# Mutating an antibody against FliW

The target is flagellar assembly factor FliW.

Target sequence: MKFVNQLIGEIEVSNEKVIDFPHGIIGFENHKKFAIVNNTNYKPFCWLISLDQNDFAIPVVNPFLLIREYHKQFPRELMEELKENESNYEVLCVVNPKGSNGSVTLNLKGPILIDYIKQEGRQIILTAEILSVSYPLN

Starting antibody Fv, numbered sequentially along each chain: VH: EVQLLESGGGLVQPGGSLRLTCATSGFTFNQASMSWVRQAPGKGLEWVSSYNPRNGDIYYADSVKGRFTISRDNSKSTLSLHMNSLRAEDSALYFCAKDEMTLMFPDVIDSWGQGTLVTVSS VL: DIQMTQSPSTLSASVGDRVTITCRASQSVFYSLAWYQQKPGKAPKLLIYTADELQSGVPSRFSGSGSGTEFTLTISSLQPDDFATYYCQHGGTPPPTFGQGTKVEIK

Predicted starting complex, target first:
């Protein structure tokens, strides 16, 4: 089907591209269905576009391309589980494009796990003290 | 061992069509991102087309949009490139390429075929 | 499109030399950069991924560094098997373009 988001424009969303967030995303709990749209102008960033409202999109990024060693902050048990079929999964962090002092920041404490087989997303809360919800990119 | 074997290249007149095929083995085909990359004689590498099996995304270089179509056959583990309206500048060695789709290192070509030569001339 | 510029275009070196090849992106690609080696008549071979990670089976004399817009491939002690053309490729915004290549020739 075709979907028009006021921020991104017209996108084509087939059923296999719909990602359900049964528990939502902290701060955005009223949005339960999203599509991932690649940002053709600035990869590795992409958009997590709400299918519940046409005026909402969250910029997200694969944190492993930006933050070396970030994978070590994940529970070992979880990483082992994911590696059994890791092409089925993607990890994304929420980006704040207008953080303090105008810098772009990244939420490292609340990464999002996408399961492409179940077509589900969930937010994981990491507990390591060194992680920031507003990590500056630079 | 990952193996990629291209076929279907040859000599064709301008405006003609060809179908390139890449036979694959040694990995789970329907879970791998795949690409076509070409190299004109004496020139560098040029990306042509990719597909991503996670979400079905298909991308084309501007130089081939509307003329080339990437497709796959999961039952035969084959990737194809259907080339129409061929031009002299499409003459190249065409490589089939496989992306390693890991959590930490996506969008990296980890395996290449040996290529199939396409020559477009009158 | 993101343009990738390699320098030098051609490099003459002797066995045992330290060789450095640079790749510059027209806009930031963060760590999303790969290096490939290609010998005449052969397919490219992955050497380095995500700017600085060595691919399995690649000799340790190869290394990569950099992030953002500037990247370097280094061969610490050039061997006869290393005379080839080297390409960088970004994994940023499509199209995922390659540099124009650096040919490493025997002096």
């Amino acid at each position: 089907m075709k979907f028009v988001n006021q921020l991104i424009g017209e996108i084509e969303v087939s059923n296999e591209k719909v990602i359900d967030f049964p528990h939502g995303i902290i701060g955005f709990e009223n949005h339960k269905k999203f599509a991932i749209v690649n940002n053709t102008n600035y990869k590795p960033f992409c958009w997590l576009i709400s299918l519940d409202q046409n005026d909402f999109a969250i910029p997200v990024v694969n944190p492993f391309l930006l933050i070396r060693e970030y994978h070590k902050q994940f529970p070992r048990e979880l990483m082992e589980e994911l590696k059994e079929n890791e092409s089925n999964y993607e990890v994304l962090c929420v980006v704040n494009p207008k953080g303090s002092n105008g810098s772009v920041t990244l939420n490292l404490k609340g990464p999002i796990l996408i399961d492409y087989i179940k077509q589900e997303g969930r937010q994981i809360i990491l507990t390591a003290e060194i992680l920031s919800v507003s990590y500056p990119l630079n | 061992e990952v193996q990629l074997l291209e076929s279907g290249g040859g000599l064709v007149q301008p405006g003609g069509s060809l179908r390139l095929t890449c036979a694959t083995s040694g990995f789970t085909f329907n879970q791998a991102s795949m690409s076509w990359v070409r190299q004109a004689p004496g020139k560098g590498l040029e990306w042509v087309s990719s597909y991503n099996p996670r979400n079905g995304d298909i991308y084309y270089a501007d130089s081939v949009k509307g003329r080339f179509t990437i497709s796959r056959d999961n039952s035969k583990s084959t990737l194809s490139l259907h080339m129409n309206s061929l031009r002299a500048e499409d003459s190249a060695l065409y490589f089939c390429a496989k992306d390693e789709m890991t959590l930490m290192f996506p969008d990296v070509i980890d395996s290449w075929g040996q290529g199939t030569l396409v020559t477009v001339s009158s | 499109d993101i343009q990738m510029t390699q320098s030098p275009s051609t490099l003459s070196a002797s066995v045992g030399d330290r060789v450095t090849i640079t790749c510059r992106a027209s806009q930031s690609v963060f760590y999303s950069l790969a290096w490939y080696q290609q010998k005449p008549g052969k397919a490219p071979k992955l050497l380095i991924y995500t700017a600085d990670e060595l691919q399995s089976g690649v000799p340790s004399r190869f290394s990569g560094s950099g992030s953002g817009t500037e990247f370097t491939l280094t061969i610490s002690s050039l061997q006869p098997d290393d005379f080839a053309t080297y390409y960088c490729q970004h994994g940023g915004t499509p199209p995922p373009t390659f540099g124009q290549g650096t040919k490493v020739e025997i002096k």

All structures and outcomes here are computed rather than measured, so they may be mistaken.

## Mutant 1

Q: Is heavy Leu103Ile/light Gly92Ala likely to hurt the interaction?

A: No, it is predicted to stay about the same, and the starting design remains the parent sequence. Heavy Ile103 keeps leucine's contacts with target Leu82, Glu86 and Tyr89, including the backbone hydrogen bond to Glu86, but loses Glu90 and Val91. Light Ala92 only grazes target Pro44.

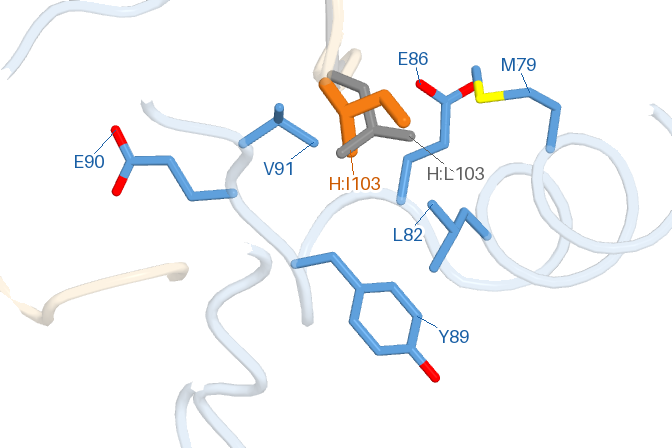
Heavy Leu103Ile, with the old side chain gray, the new one orange, and target residues including Leu82, Glu86 and Tyr89 blue. Only one of the repeated predictions is pictured each time, with dashes for its possible hydrogen bonds; the text goes by what most predictions agree on, which may be fewer bonds.

## Mutant 2

Q: What is the binding outcome of light Gln27Thr?

A: Predicted binding is essentially unchanged, so the mutation is not kept. Neither side chain makes a lasting contact from this CDR-L1 position. Nearby, light Phe30 loses target Phe45 at no apparent cost.

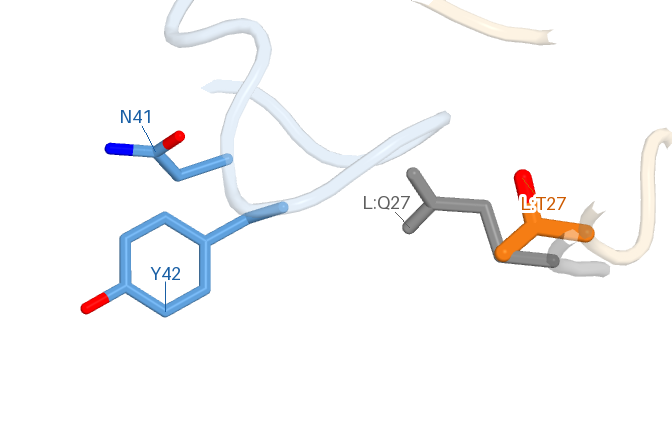
Light Gln27Thr, shown with target Asn41 and Tyr42.

## Mutant 3

Q: Does heavy Leu103Val/light Phe30Tyr push affinity up or down?

A: Down, by prediction, and the parent sequence stands. In CDR-H3, heavy Val103 retains only target Tyr89, giving up Leu82, Glu86, Glu90, Val91 and the backbone hydrogen bond. Light Tyr30 keeps target Pro44 and Leu66 but loses Phe45. Valine may be too short for its site, though this pair alone cannot assign blame.

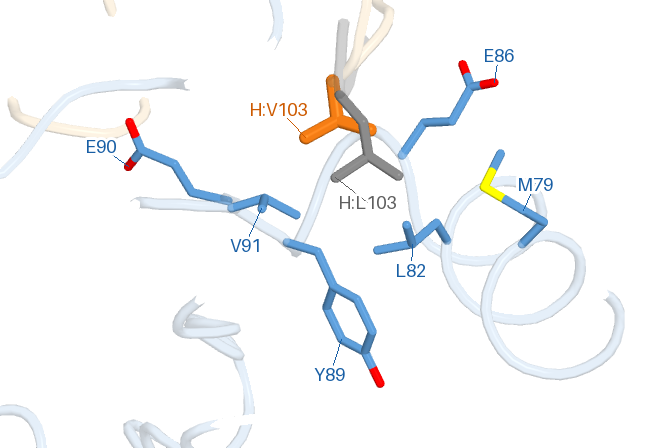
Heavy Leu103Val, shown with target Leu82, Glu86, Tyr89, Glu90 and Val91.

## Mutant 4

Q: How does light Phe30Tyr alone affect complex formation?

A: It is predicted to leave complex formation largely unaffected, and is not adopted here. Like phenylalanine, tyrosine lies against target Pro44 and Leu66, although it misses Phe45. Light Thr93 also picks up target Pro44. This points to heavy Val103 as the likely problem in the previous mutant.

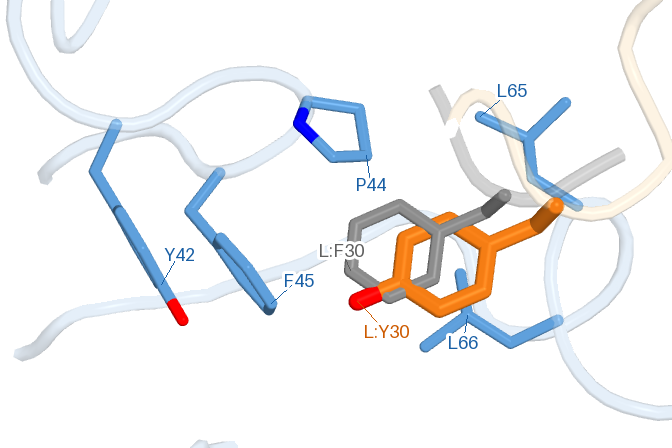
Light Phe30Tyr, shown with target Pro44, Phe45 and Leu66.

## Mutant 5

Q: After light Phe30His, does binding go down?

A: Yes, predicted binding falls, and the mutation is dropped. Histidine keeps target Leu66 but loses Pro44 and Phe45. Elsewhere, heavy Asp57 loses its salt bridge to target Lys17, while some new packing appears. This nonpolar patch probably suits histidine's smaller, more polar ring less well than phenylalanine or tyrosine.

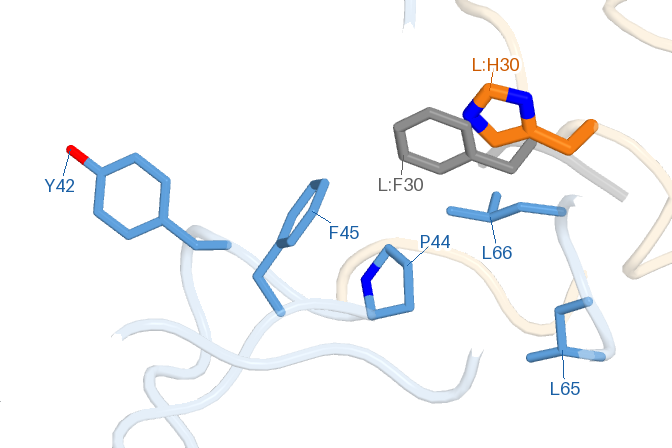
Light Phe30His, shown with target Pro44, Phe45 and Leu66.

## Mutant 6

Q: Does heavy Asn55Arg make a better or a worse binder?

A: A better binder is predicted, and it becomes the parent sequence. In CDR-H2, heavy Asn55 only brushes target Lys17. Arginine forms a salt bridge with target Glu90, hydrogen-bonds to Asn38 and Tyr116, and rests against Tyr116. Its length and positive charge appear to suit an acidic, polar site beyond asparagine's reach. Heavy Arg54 and Met104 also gain contacts.

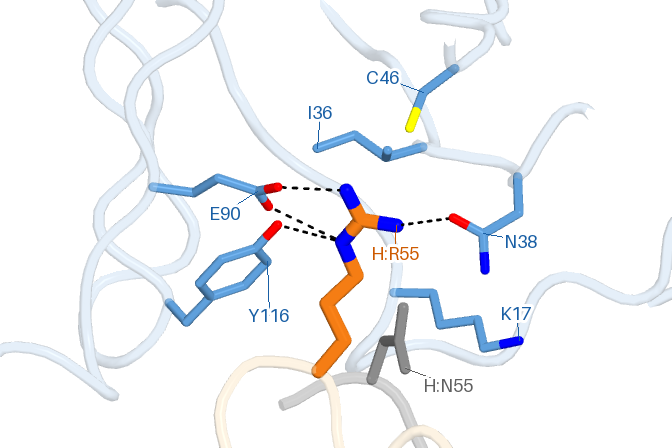
Heavy Asn55Arg, shown with target Lys17, Asn38, Glu90 and Tyr116.

## Mutant 7

Q: Is heavy Arg54Pro/light Thr50Ile likely to hurt the interaction?

A: No, the modelled interaction stays about level, and neither mutation is kept. Heavy Pro54 loses arginine's hydrogen bonds to the backbone of target Glu86 and Tyr89 but still meets Ser87 and Tyr116. Light Ile50 loses a backbone hydrogen bond to target Arg68. New hydrogen bonds, from heavy Gln31 to target Asn88 and heavy Leu103 to target Asn62, may compensate.

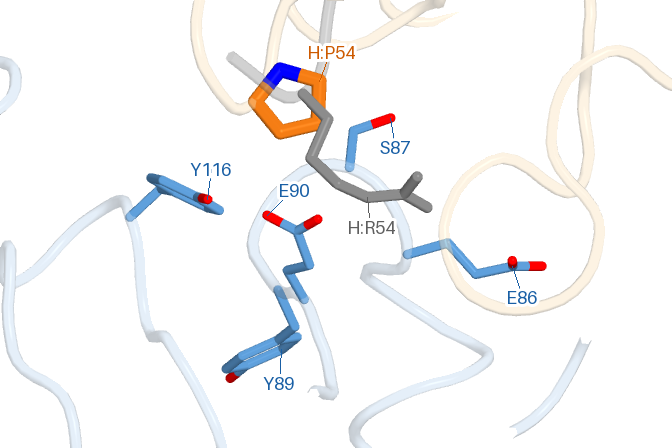
Heavy Arg54Pro, shown with target Glu86, Ser87, Tyr89 and Tyr116.

## Mutant 8

Q: What does light Phe30Tyr/Thr93Phe do to complex formation?

A: Complex formation is predicted to be favoured, and both mutations enter the parent sequence. In CDR-L3, light Phe93 keeps threonine's contacts with target Lys43 and Pro44 and extends to Leu65. Light Tyr30 holds target Leu66 but releases Pro44. Since the tyrosine alone is neutral in the starting design, the larger nonpolar surface of light Phe93 is the likelier cause.

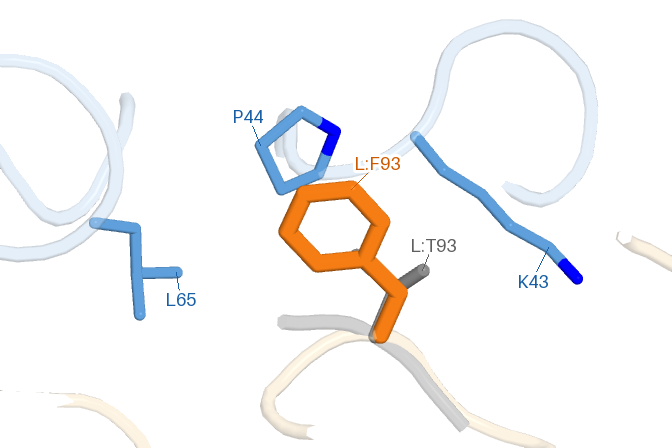
Light Thr93Phe, shown with target Lys43, Pro44 and Leu65.

## Mutant 9

Q: After heavy Gly56Glu/Leu103Lys, does binding go down?

A: Yes, predicted binding drops steeply, and both are discarded. Heavy Lys103 only skims target Glu86, losing leucine's backbone hydrogen bond and its fit against Leu82, Tyr89 and Glu90. Heavy Glu56 finds no stable partner, and some light-chain contacts break. A charge in leucine's place plausibly disrupts the packing, but neither mutation is tested alone.

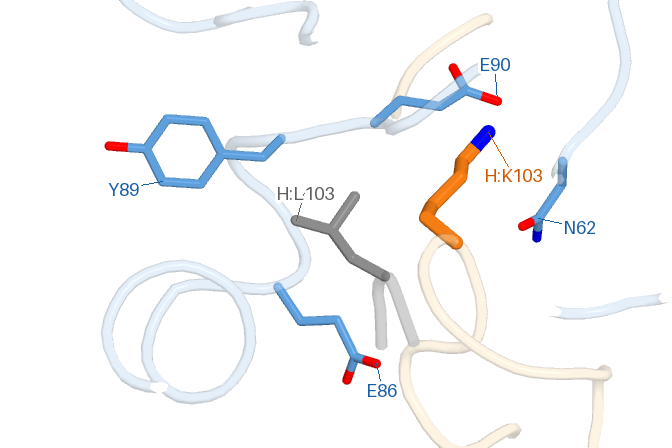
Heavy Leu103Lys, with the old binder overlaid on the new pose, shown with target Asn62, Glu86, Tyr89 and Glu90.

## Mutant 10

Q: Does heavy Gly56Lys/light Gly92Phe make a better or a worse binder?

A: A better one, by prediction, and both mutations join the parent sequence. Each glycine hardly reaches the target. Light Phe92 now covers target Pro44, Leu65 and Leu66, while heavy Lys56 lies against target Glu16. Heavy Asp57 gains a salt bridge to target Lys17, and light Asp1 loses one to target Lys43. Burying the nonpolar patch and placing a positive charge near glutamate could each help.

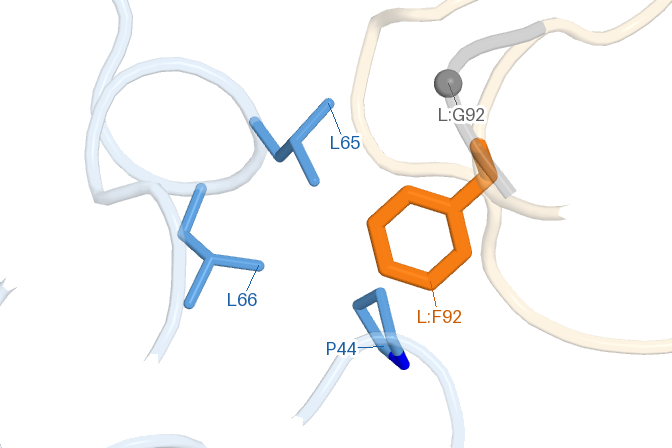
Light Gly92Phe, shown with target Pro44, Leu65 and Leu66.

## Mutant 11

Q: Is heavy Pro106Asp/light Tyr30Asp likely to hurt the interaction?

A: Yes, it is expected to, so the parent sequence stays. Heavy Asp106 loses proline's packing against target Leu65. Light Asp30 only grazes target Leu65 and Leu66, whereas tyrosine rests on Leu66. Short, charged side chains are probably poor partners for these leucines, though the two effects cannot be separated.

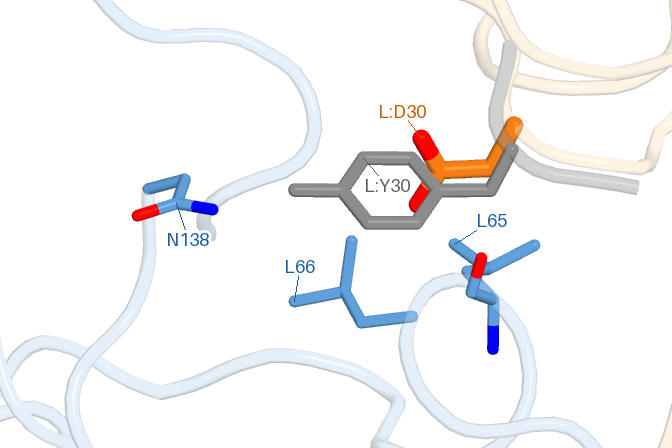
Light Tyr30Asp, shown with target Leu65, Leu66 and Asn138.

## Mutant 12

Q: What is the binding outcome of light Tyr31Ala/Pro94Lys?

A: Computed binding is about unchanged, and neither is carried forward. Light Ala31 loses tyrosine's hydrogen bond to the backbone of target Phe64 and most of its contact with Arg68. Light Lys94 preserves the backbone hydrogen bond to target Lys43, and heavy Thr102 gains target Glu86. The contacts do not clearly explain why removing the ring costs so little.

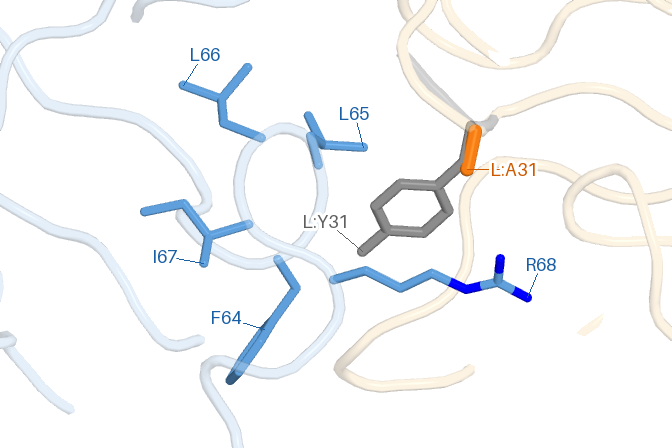
Light Tyr31Ala, shown with target Phe64, Leu65 and Arg68.

## Mutant 13

Q: Does heavy Met104Arg push affinity up or down?

A: Neither direction, the prediction suggests, and the parent sequence is retained. Methionine sits against target His71, Met79 and Lys83. Arginine instead meets target Phe64 and His71, hydrogen-bonding to the latter. One set of contacts appears to substitute for the other.

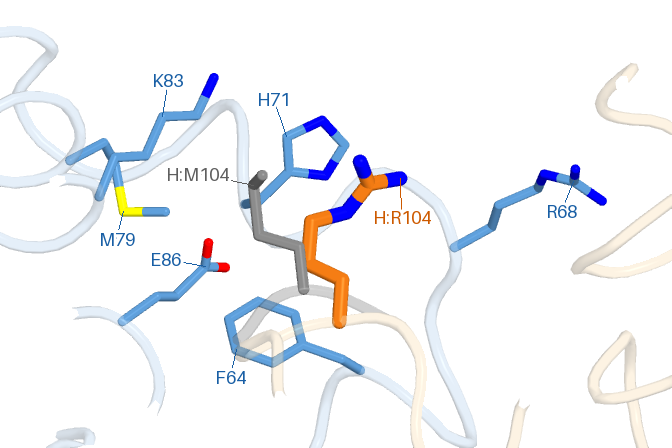
Heavy Met104Arg, shown with target Phe64, His71, Met79 and Lys83.

## Mutant 14

Q: How does heavy Arg55Gly/light Phe92Arg affect complex formation?

A: Complex formation is predicted to be strongly disfavoured, and both are rejected. Heavy Gly55 loses the salt bridge to target Glu90, the hydrogen bond to Asn38 and the packing against Ile36 and Tyr116, making only a backbone hydrogen bond to Lys17. Light Arg92 keeps target Pro44 but loses Leu65 and Leu66. Stripping two separate patches at once probably explains the size of the loss.

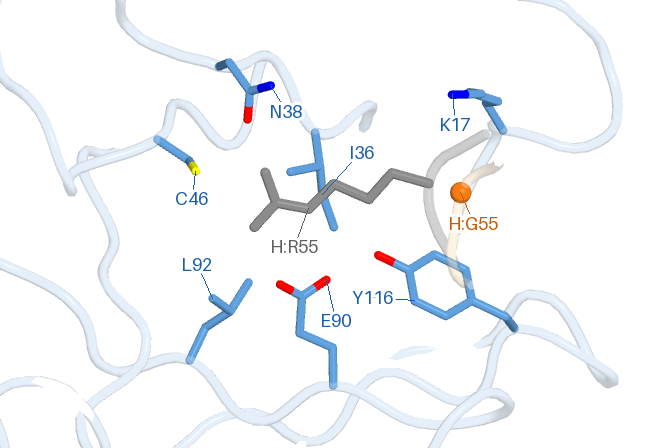
Heavy Arg55Gly, shown with target Lys17, Ile36, Asn38, Glu90 and Tyr116.

## What FliW wants from a binder

The best design is mutant 10, which carries heavy Asn55Arg/Gly56Lys and light Phe30Tyr/Gly92Phe/Thr93Phe. It is predicted to bind far better than the starting design, with a confidently modelled interface.

Final sequence: VH: EVQLLESGGGLVQPGGSLRLTCATSGFTFNQASMSWVRQAPGKGLEWVSSYNPRRKDIYYADSVKGRFTISRDNSKSTLSLHMNSLRAEDSALYFCAKDEMTLMFPDVIDSWGQGTLVTVSS VL: DIQMTQSPSTLSASVGDRVTITCRASQSVYYSLAWYQQKPGKAPKLLIYTADELQSGVPSRFSGSGSGTEFTLTISSLQPDDFATYYCQHGFFPPPTFGQGTKVEIK

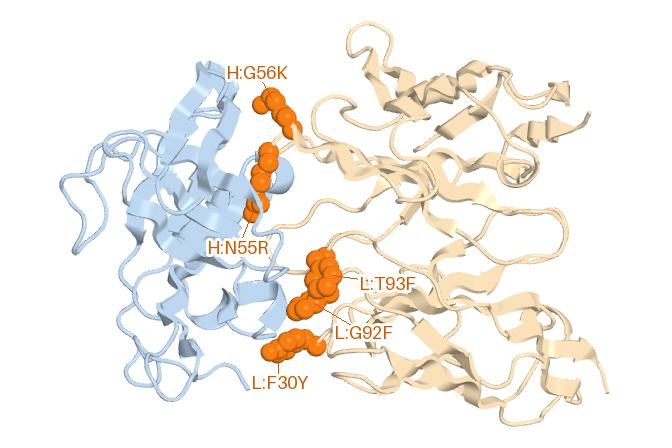
The whole final complex, with the target pale blue, the binder pale orange, and side chains that differ from the start as orange spheres.

On the heavy chain, the predictions favour arginine at 55, reaching target Glu90, Asn38 and Tyr116; this is the only gain traced to a single mutation. They also favour leucine or isoleucine at heavy 103, against target Leu82, Glu86 and Tyr89. Heavy Lys56 may help beside target Glu16.

On the light chain, they favour aromatic rings over target Pro44, Leu65 and Leu66: phenylalanine at light 92 and 93, and phenylalanine or tyrosine at light 30. Light Asp52 and Glu53 form salt bridges with target Arg68, though no mutant tests them. Heavy 54 and 104 and light 31 tolerate the replacements tried, despite touching the target.

The predictions argue against histidine at light 30. On evidence from paired mutations, they also discourage shortening or charging heavy 103, removing heavy Arg55, and placing charged side chains against target Leu65 and Leu66.